Biochemist: The target is DNA mismatch repair protein MutT, with this sequence: MPIPDFIVEIRRKIGTDPLWLPGVKAAVTRENQGTEVLLVQRADNGKWTLPAGILEPGEEPAVGCMREVLEETGIEARVTKLAGIATTDLMVYPNGDQAQYLDIIFALEYFSGTAHVADDENLAVQWSKVDDLPADCPPKHRRAIEWALDNSPAPKFVT

The starting minibinder is: DIEEDLLRRSLSLLRQIKAQATTPLGQRVFRRVARRYLRKARAYRDSGGSRRYVEEIERLMAQ

Structure prediction before any mutation:
């Protein structure tokens, strides 16, 4: 998803300094001869990750999560549980912008649509078998998938 | 048509967001999302696609 307007305004005042922002990660799954998870290949670093984005001011996290999935991939998905909360590593973008996120992780179930690159932020979109994720899928995204697939309804957190 | 399918699904989500926008803050979220989808719908129309998505989104925003 493109940079939200409110971030553009803040960046005008602070430049590239680190921001602490609320973000969502979406573990969208479907059954297709085993469980598959929806992944996107980021344009900025080439890595295979979960769809993710920044919440708009006032936006409910579950609504924002479903919105980000649709906007990045064309997939309609429904939130099934809060999988967990964590933090991200500091992200340094190609333009020098720095951000770190409160990471709100949802499990979602595929509802409809055909996965494709639906915005400028990603190079590719694919369904991947959860037991055969791309080697460059980062550890915190692998953990988010594990939390989403956990049978417990209780959200996970790090202590 | 993948572009039209995306617009149809986007419109469905936008209607859901509007129905839940009962506070001033929720209404601001609706309008921000609607403006973004309107830009995509206009690009689709300008490339020869249906005008109905622009019309539907504008109708939702006028309410």
């Amino acid at each position: 998803m493109p940079i939200p307007d409110f971030i553009v305004e803040i960046r005008r005042k602070i430049g590239t300094d680190p921001l602490w922002l609320p973000g969502v990660k979406a573990a969208v799954t479907r059954e297709n001869q085993g469980t598959e998870v929806l992944l996107v290949q980021r344009a900025d670093n080439g890595k295979w990750t979960l769809p993710a984005g920044i919440l708009e001011p006032g936006e409910e996290p579950a609504v924002g999560c479903m919105r980000e999935v649709l906007e990045e991939t064309g997939i309609e998905a429904r939130v099934t549980k809060l999988a967990g909360i964590a933090t991200t590593d500091l992200m340094v973008y190609p333009n020098g912008d720095q951000a770190q996120y409160l990471d709100i992780i949802f499990a979602l179930e595929y509802f409809s649509g055909t996965a494709h690159v639906a915005d400028d932020e990603n190079l590719a979109v694919q369904w991947s078998k959860v037991d055969d994720l791309p080697a460059d899928c980062p550890p915190k995204h692998r953990r988010a998938i594990e939390w989403a697939l956990d049978n417990s309804p209780a959200p996970k957190f790090v202590t | 048509d993948i572009e039209e399918d995306l617009l149809r699904r986007s419109l469905s989500l936008l209607r859901q967001i509007k129905a839940q926008a009962t506070t001033p803050l929720g209404q601001r979220v609706f309008r921000r999302v609607a403006r973004r989808y309107l830009r995509k719908a206009r690009a689709y129309r300008d490339s020869g696609g249906s005008r109905r998505y622009v019309e539907e989104i504008e109708r939702l925003m006028a309410q």

Structural biologist: All structures and changes in binding discussed here are computational predictions, unconfirmed by measurement.

Biochemist: The first candidate combines Arg9Ser in the binder's first helix with Val29Arg and Arg36Asn in its second. What happens?

Structural biologist: The combination is expected to hurt. Neither this candidate nor the starting sequence settles into a reliable position on the target, so contacts cannot explain the difference. The starting sequence remains the working design.

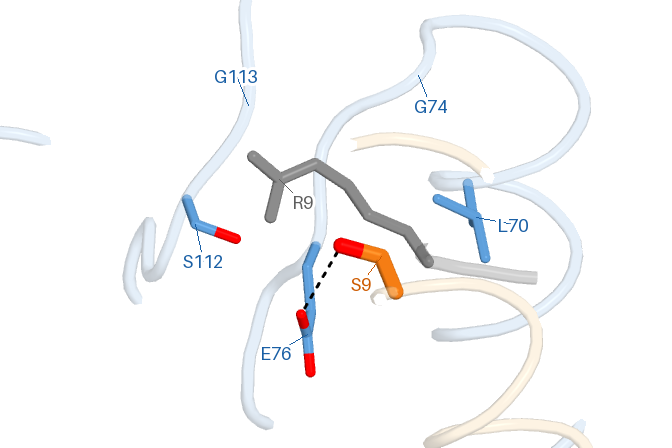
Arg9Ser near target Leu70, Glu76 and Ser112, with the old side chain gray, the new one orange and target residues blue. In every panel, a dashed line is a polar contact in that particular model; the text follows the consensus of the predictions, so the two can differ.

Biochemist: What about Val29Phe alone?

Structural biologist: That is a large predicted gain, and it becomes the working design. The binder now has a well-defined placement, with Phe29 lying against the target loop at Glu56, Gly58 and Glu59. Glycine leaves the loop's backbone exposed, and a broad, flat ring can probably cover that surface better than a short valine.

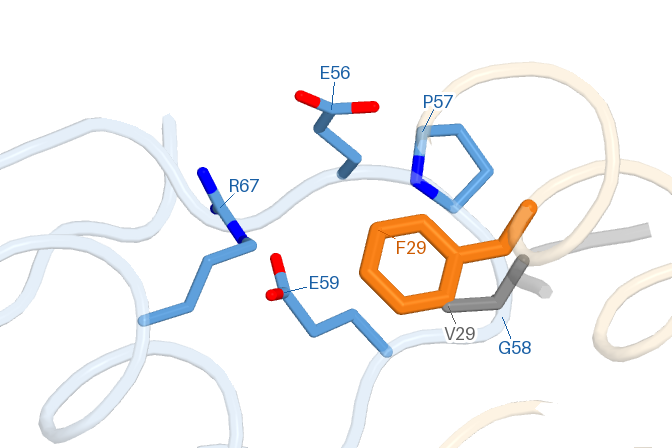
Val29Phe with target Glu56, Gly58 and Glu59.

Biochemist: And Leu25Arg, a turn earlier in that helix?

Structural biologist: It is predicted to destabilize the complex severely. Leu25 only grazes target Pro57 and Gly58, yet with arginine the binder's placement becomes uncertain again. A long, charged side chain may be awkward beside this small nonpolar patch. Leu25 stays.

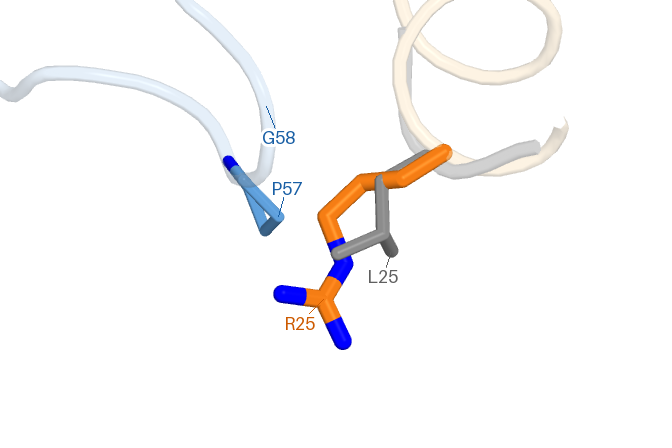
Leu25Arg with target Pro57 and Gly58.

Biochemist: How does Leu6Phe fare in the first helix?

Structural biologist: Predicted binding is essentially unchanged. Leu6 rests on target Leu70, and phenylalanine keeps that contact while reaching Glu71. Binder Arg9 also settles against target Glu76, and binder Leu25 against target Pro57. The added contact brings no clear benefit, so the mutation is not adopted.

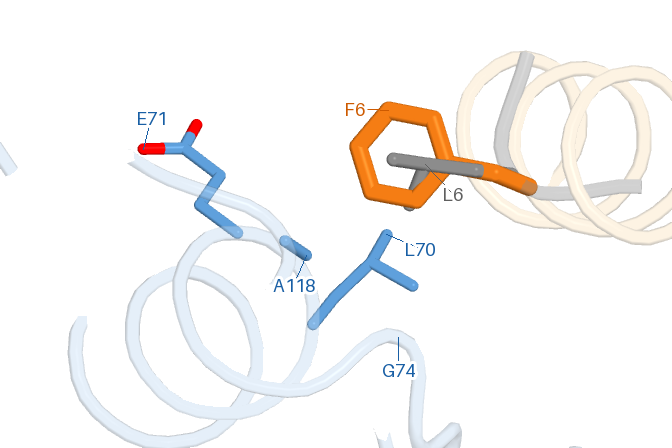
Leu6Phe with target Leu70 and Glu71.

Biochemist: Suppose Leu6Phe comes together with Ile2Leu.

Structural biologist: This is expected to be a stronger binder, and both mutations join the working design. Position 2 still meets target His116 and position 6 still meets target Leu70, while binder Leu13 loses its contact with Leu70. Since Phe6 alone made little difference, I infer that Leu2 or the pairing matters. Leucine may fit the histidine ring better, but the contacts don't show why.

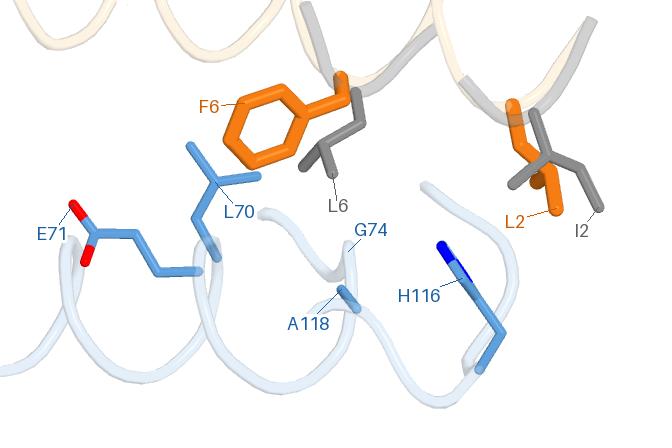
Leu6Phe and Ile2Leu with target Leu70 and His116.

Biochemist: What does Ser10Ala do?

Structural biologist: It is predicted to stabilize the complex and is carried forward. Both side chains just brush target Leu70, so no new contact accounts for it. Alanine favors a helix more than serine does, and its methyl group may make a better neighbor for leucine than a hydroxyl.

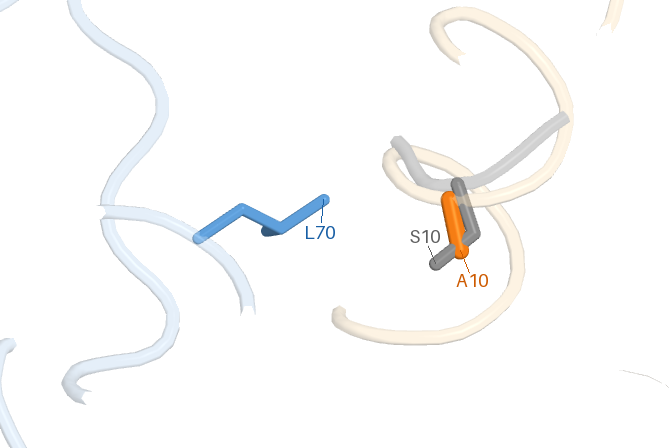
Ser10Ala with target Leu70.

Biochemist: Now take Leu2Glu, Leu13Met and Pro24Ala together.

Structural biologist: They give a predicted loss and are dropped. Glu2 still lies against target His116, and Met13 extends leucine's contact with target Arg67 to Met66 and Leu70. Position 24 makes no lasting contact either way. Putting a charge in place of Leu2 could be costly, but the three effects cannot be separated.

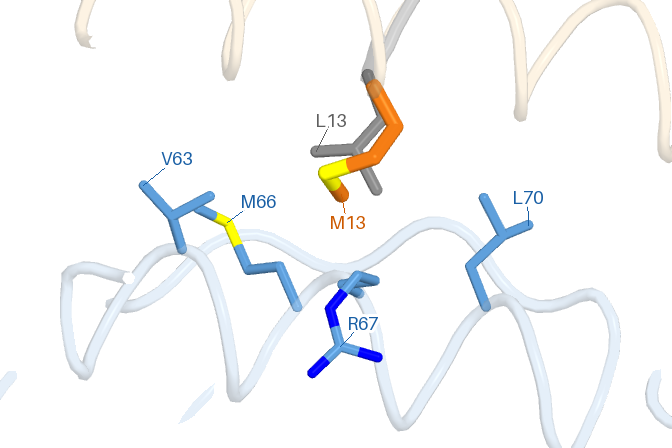
Leu13Met with target Met66, Arg67 and Leu70.

Biochemist: What if Leu25Arg is paired with Ala34Gly?

Structural biologist: The pair is expected to hurt, so the working design stands. Arg25 presses more closely on target Pro57 and Gly58 than leucine does, and binder Arg36 gains a salt bridge to target Glu56. Position 34 stays clear of the target, but glycine tends to weaken a helix. That, or arginine's charge beside proline, may outweigh the new contacts.

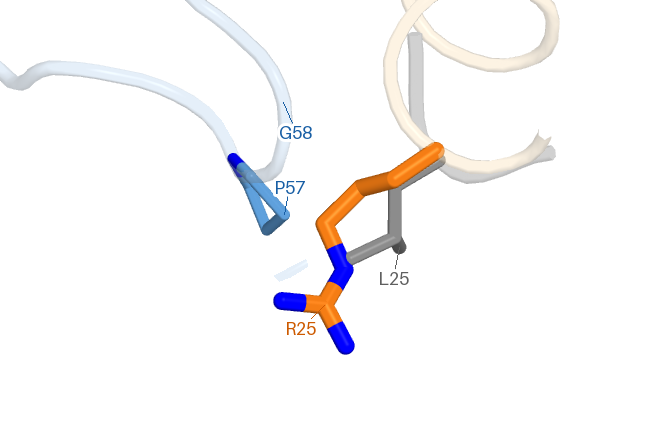
Leu25Arg with target Pro57 and Gly58.

Biochemist: And Glu3Ala along with Leu25Arg and Ala34Gly?

Structural biologist: The predicted loss is large, and none is kept. Arg25 lies against target Pro57, while binder Phe29 loses contact with target Gly58. Positions 3 and 34 have no steady partner on the target before or after. Only Glu3Ala distinguishes this from the previous candidate, so Glu3 may matter indirectly, perhaps by stabilizing the start of its helix.

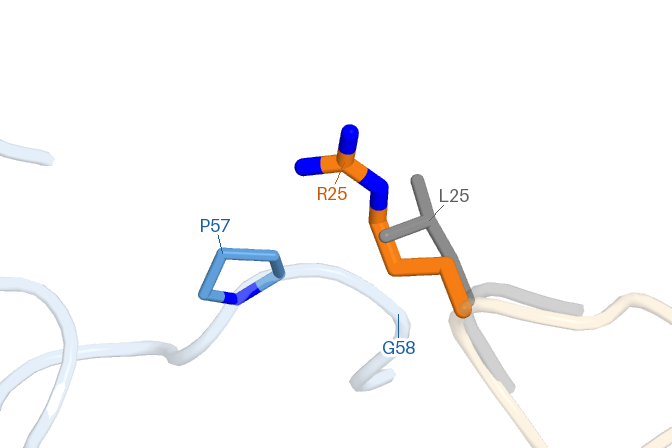
Leu25Arg, from the candidate with Glu3Ala and Ala34Gly, beside target Pro57 and Gly58.

Biochemist: How does Leu25Arg do by itself in the current working design?

Structural biologist: It is expected to be a weaker binder, so leucine remains. Arginine again turns a glancing contact with target Pro57 and Gly58 into a close one. Neither offers a charged partner, so partly burying arginine there may cost more than it returns, which fits every candidate carrying it.

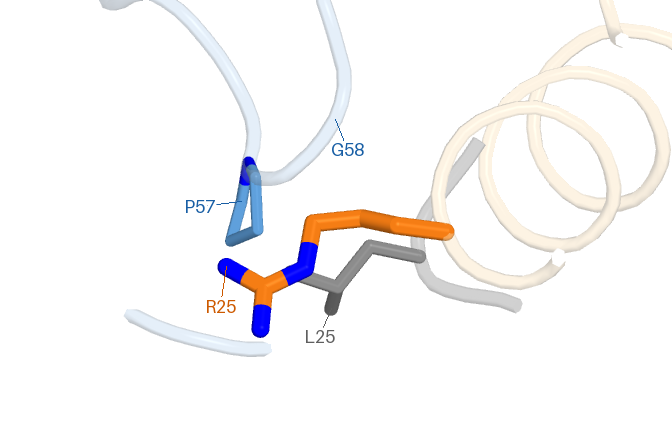
Leu25Arg as a single mutation, with target Pro57 and Gly58.

Biochemist: What comes of Arg9Val?

Structural biologist: The prediction shows no appreciable change, and Arg9 is retained. Arginine lies against target Leu70 and Ser112, forming a salt bridge with Glu76 and a hydrogen bond with Ser112. Valine gives up those polar bonds but touches Leu70 and Glu76. Binder Leu13 gains contact with target Met66 and Leu70, while binder Phe29 leaves target Gly58. Nonpolar contact may compensate for the lost bonds.

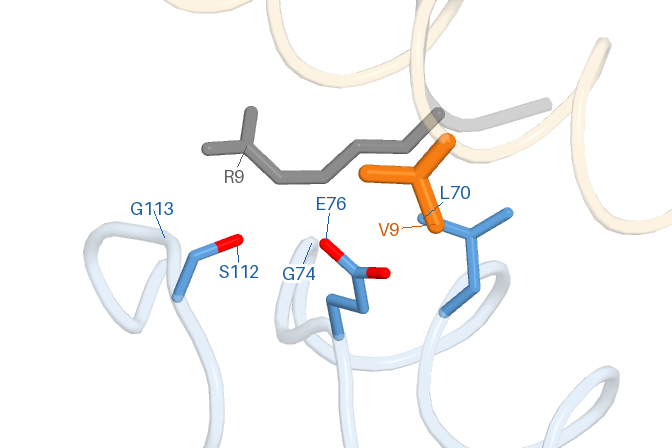
Arg9Val with target Leu70, Glu76 and Ser112.

Biochemist: In the second helix, what about Phe29Leu, Arg36Met and Tyr37Trp?

Structural biologist: Together they are predicted to destabilize the complex greatly and are discarded. Leu29 keeps target Glu56 and Glu59 but misses Gly58. Met36 removes a possible repulsion from target Arg67, but also the salt bridge to Glu71. Trp37 touches target Leu70 and Glu71 without tyrosine's hydrogen bond to Glu71.

Elsewhere, binder Ile17 loses target Val63, binder Leu2 gains target Thr114, and binder Arg32 reaches target Pro4 and Asp5. Losing the ring at 29 and both polar bonds to Glu71 is a plausible cause, though no mutation is isolated.

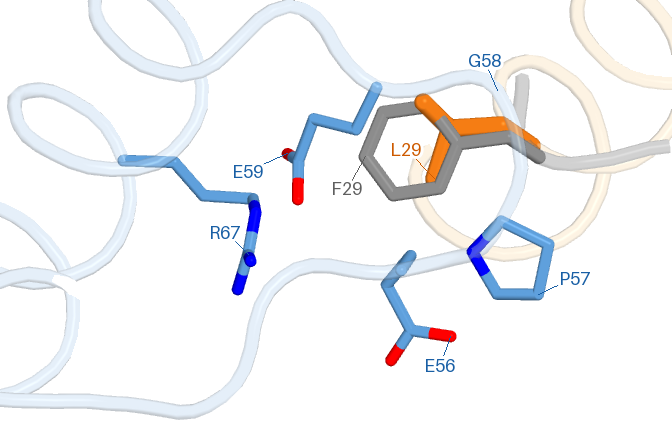
Phe29Leu with target Glu56, Gly58 and Glu59.

Biochemist: And Arg32Ile?

Structural biologist: That is expected to hurt, so Arg32 stays. It forms a salt bridge with target Glu56 and a hydrogen bond to the backbone of Pro57, whereas isoleucine makes no sustained contact. This part of the loop seems to call for arginine's reach and positive charge.

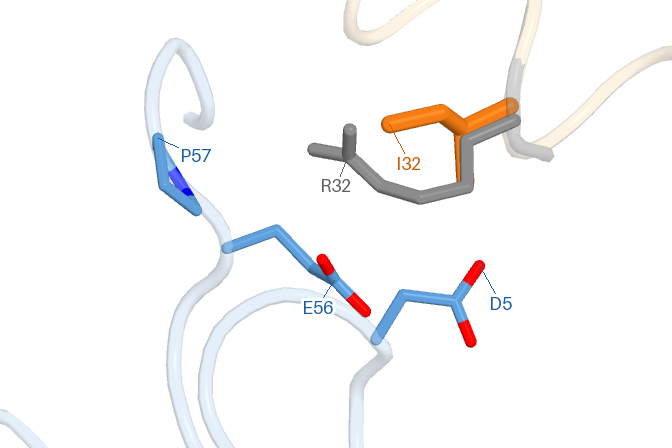
Arg32Ile with target Glu56 and Pro57.

Biochemist: How about Ser12Arg, Gln16Ile and Tyr44Phe?

Structural biologist: The result is a predicted gain, and all three enter the working design. Ser12 has no stable partner, but Arg12 reaches target Glu76 to form a salt bridge. Gln16 skims target Val63 and Met66, and Ile16 skims only Val63. Position 44 stays off the interface. The salt bridge is the likeliest explanation, although this candidate cannot apportion the credit.

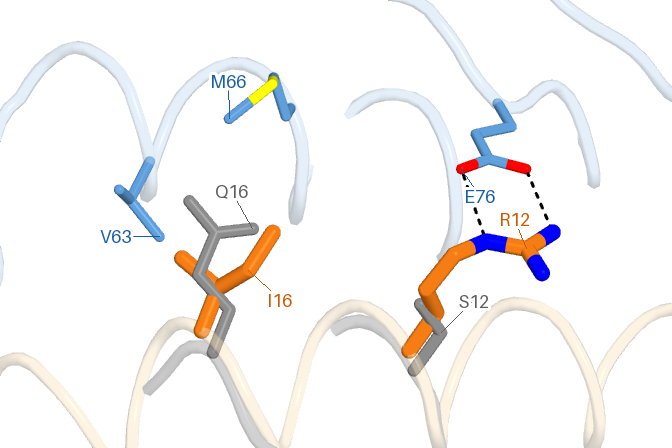
Gln16Ile and Ser12Arg with target Val63, Met66 and Glu76.

Biochemist: What happens with Phe6Tyr, Arg9Glu and Gln20Glu?

Structural biologist: This is expected to be a much weaker binder, and the working design is unchanged. Tyr6 keeps target Leu70 and adds Glu71. Glu9 loses arginine's bonds to target Glu76 and Ser112 and puts a negative charge beside Glu76. Position 20 still grazes target Glu60 and Val63, but is now acidic too.

Binder Leu2, Arg12 and Leu13 gain contacts with target Thr114, Arg78 and Met66, respectively, while binder Phe29 loses target Gly58. Because valine was tolerated at 9, I suspect repulsion more than the missing bonds, but the other mutations may contribute.

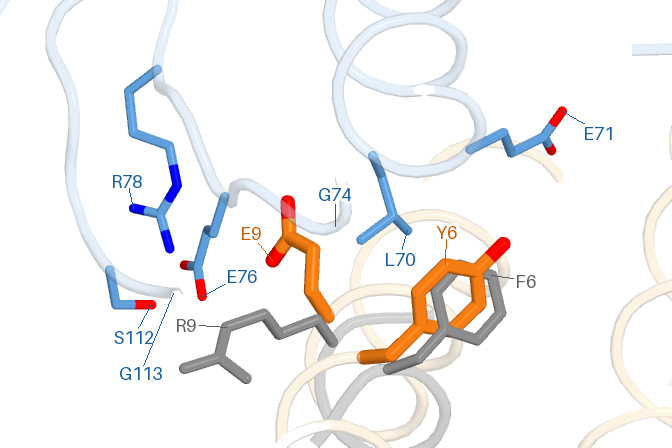
Arg9Glu and Phe6Tyr with target Leu70, Glu71, Glu76 and Ser112.

Biochemist: And Arg12Phe?

Structural biologist: It is predicted to destabilize the complex, so arginine is kept. The salt bridge to target Glu76 disappears, the ring finds no lasting partner, and binder Phe29 slips off target Gly58. This supports the idea that position 12 benefits from charge rather than bulk.

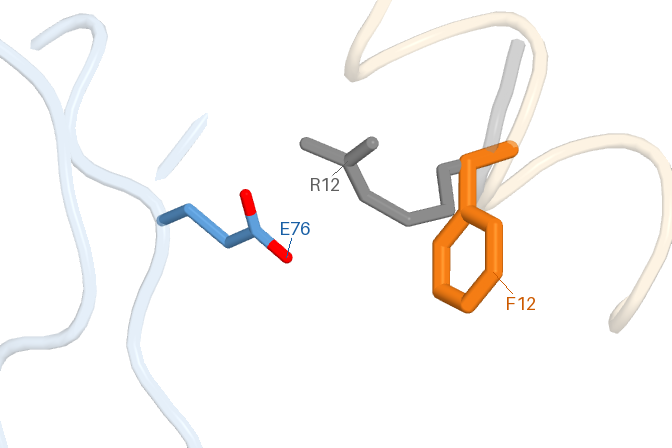
Arg12Phe with target Glu76.

Biochemist: Which design comes out best overall?

Structural biologist: The one carrying Ile2Leu, Leu6Phe, Ser10Ala, Ser12Arg, Gln16Ile, Val29Phe and Tyr44Phe. It has a confidently modelled interface and is expected to be a far stronger binder than the start. Its sequence is: DLEEDFLRRALRLLRIIKAQATTPLGQRFFRRVARRYLRKARAFRDSGGSRRYVEEIERLMAQ

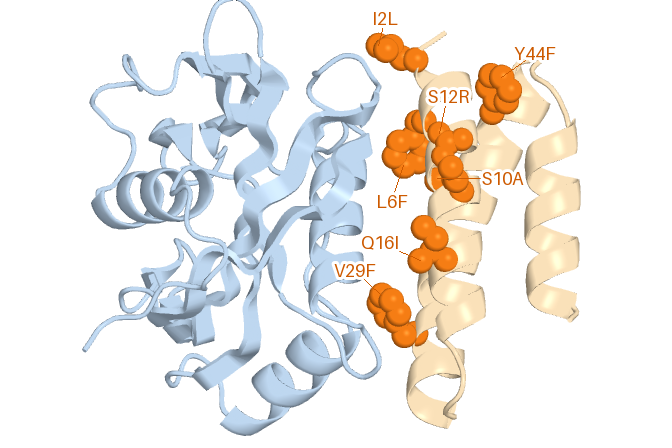
The final complex, with the target pale blue, the binder pale orange and side chains that differ from the start as orange spheres.

Biochemist: So what does this target want from a binder?

Structural biologist: The predictions favor nonpolar contacts bordered by arginines that reach the target's glutamates. The clearest preference is phenylalanine at binder position 29, against the target's Glu56 to Glu59 loop and Arg67. On the first helix, Leu2, Phe6, Leu13 and Ile17 cover target His116, Leu70, Arg67 and Val63, respectively, and alanine is preferred to serine at 10.

Binder Arg32 pairs with target Glu56, and binder Arg12 with target Glu76. Binder Arg9 also pairs with Glu76, though valine serves about as well. Binder Arg36 and Tyr37 hold target Glu71, but their individual importance is untested.

The predictions argue against arginine at binder position 25, isoleucine at 32 and phenylalanine at 12. More tentatively, they discourage acidic side chains near the target's glutamates and the removal of binder Glu3. Extra contact alone does not reliably improve predicted binding, so each side chain should suit the chemistry it faces.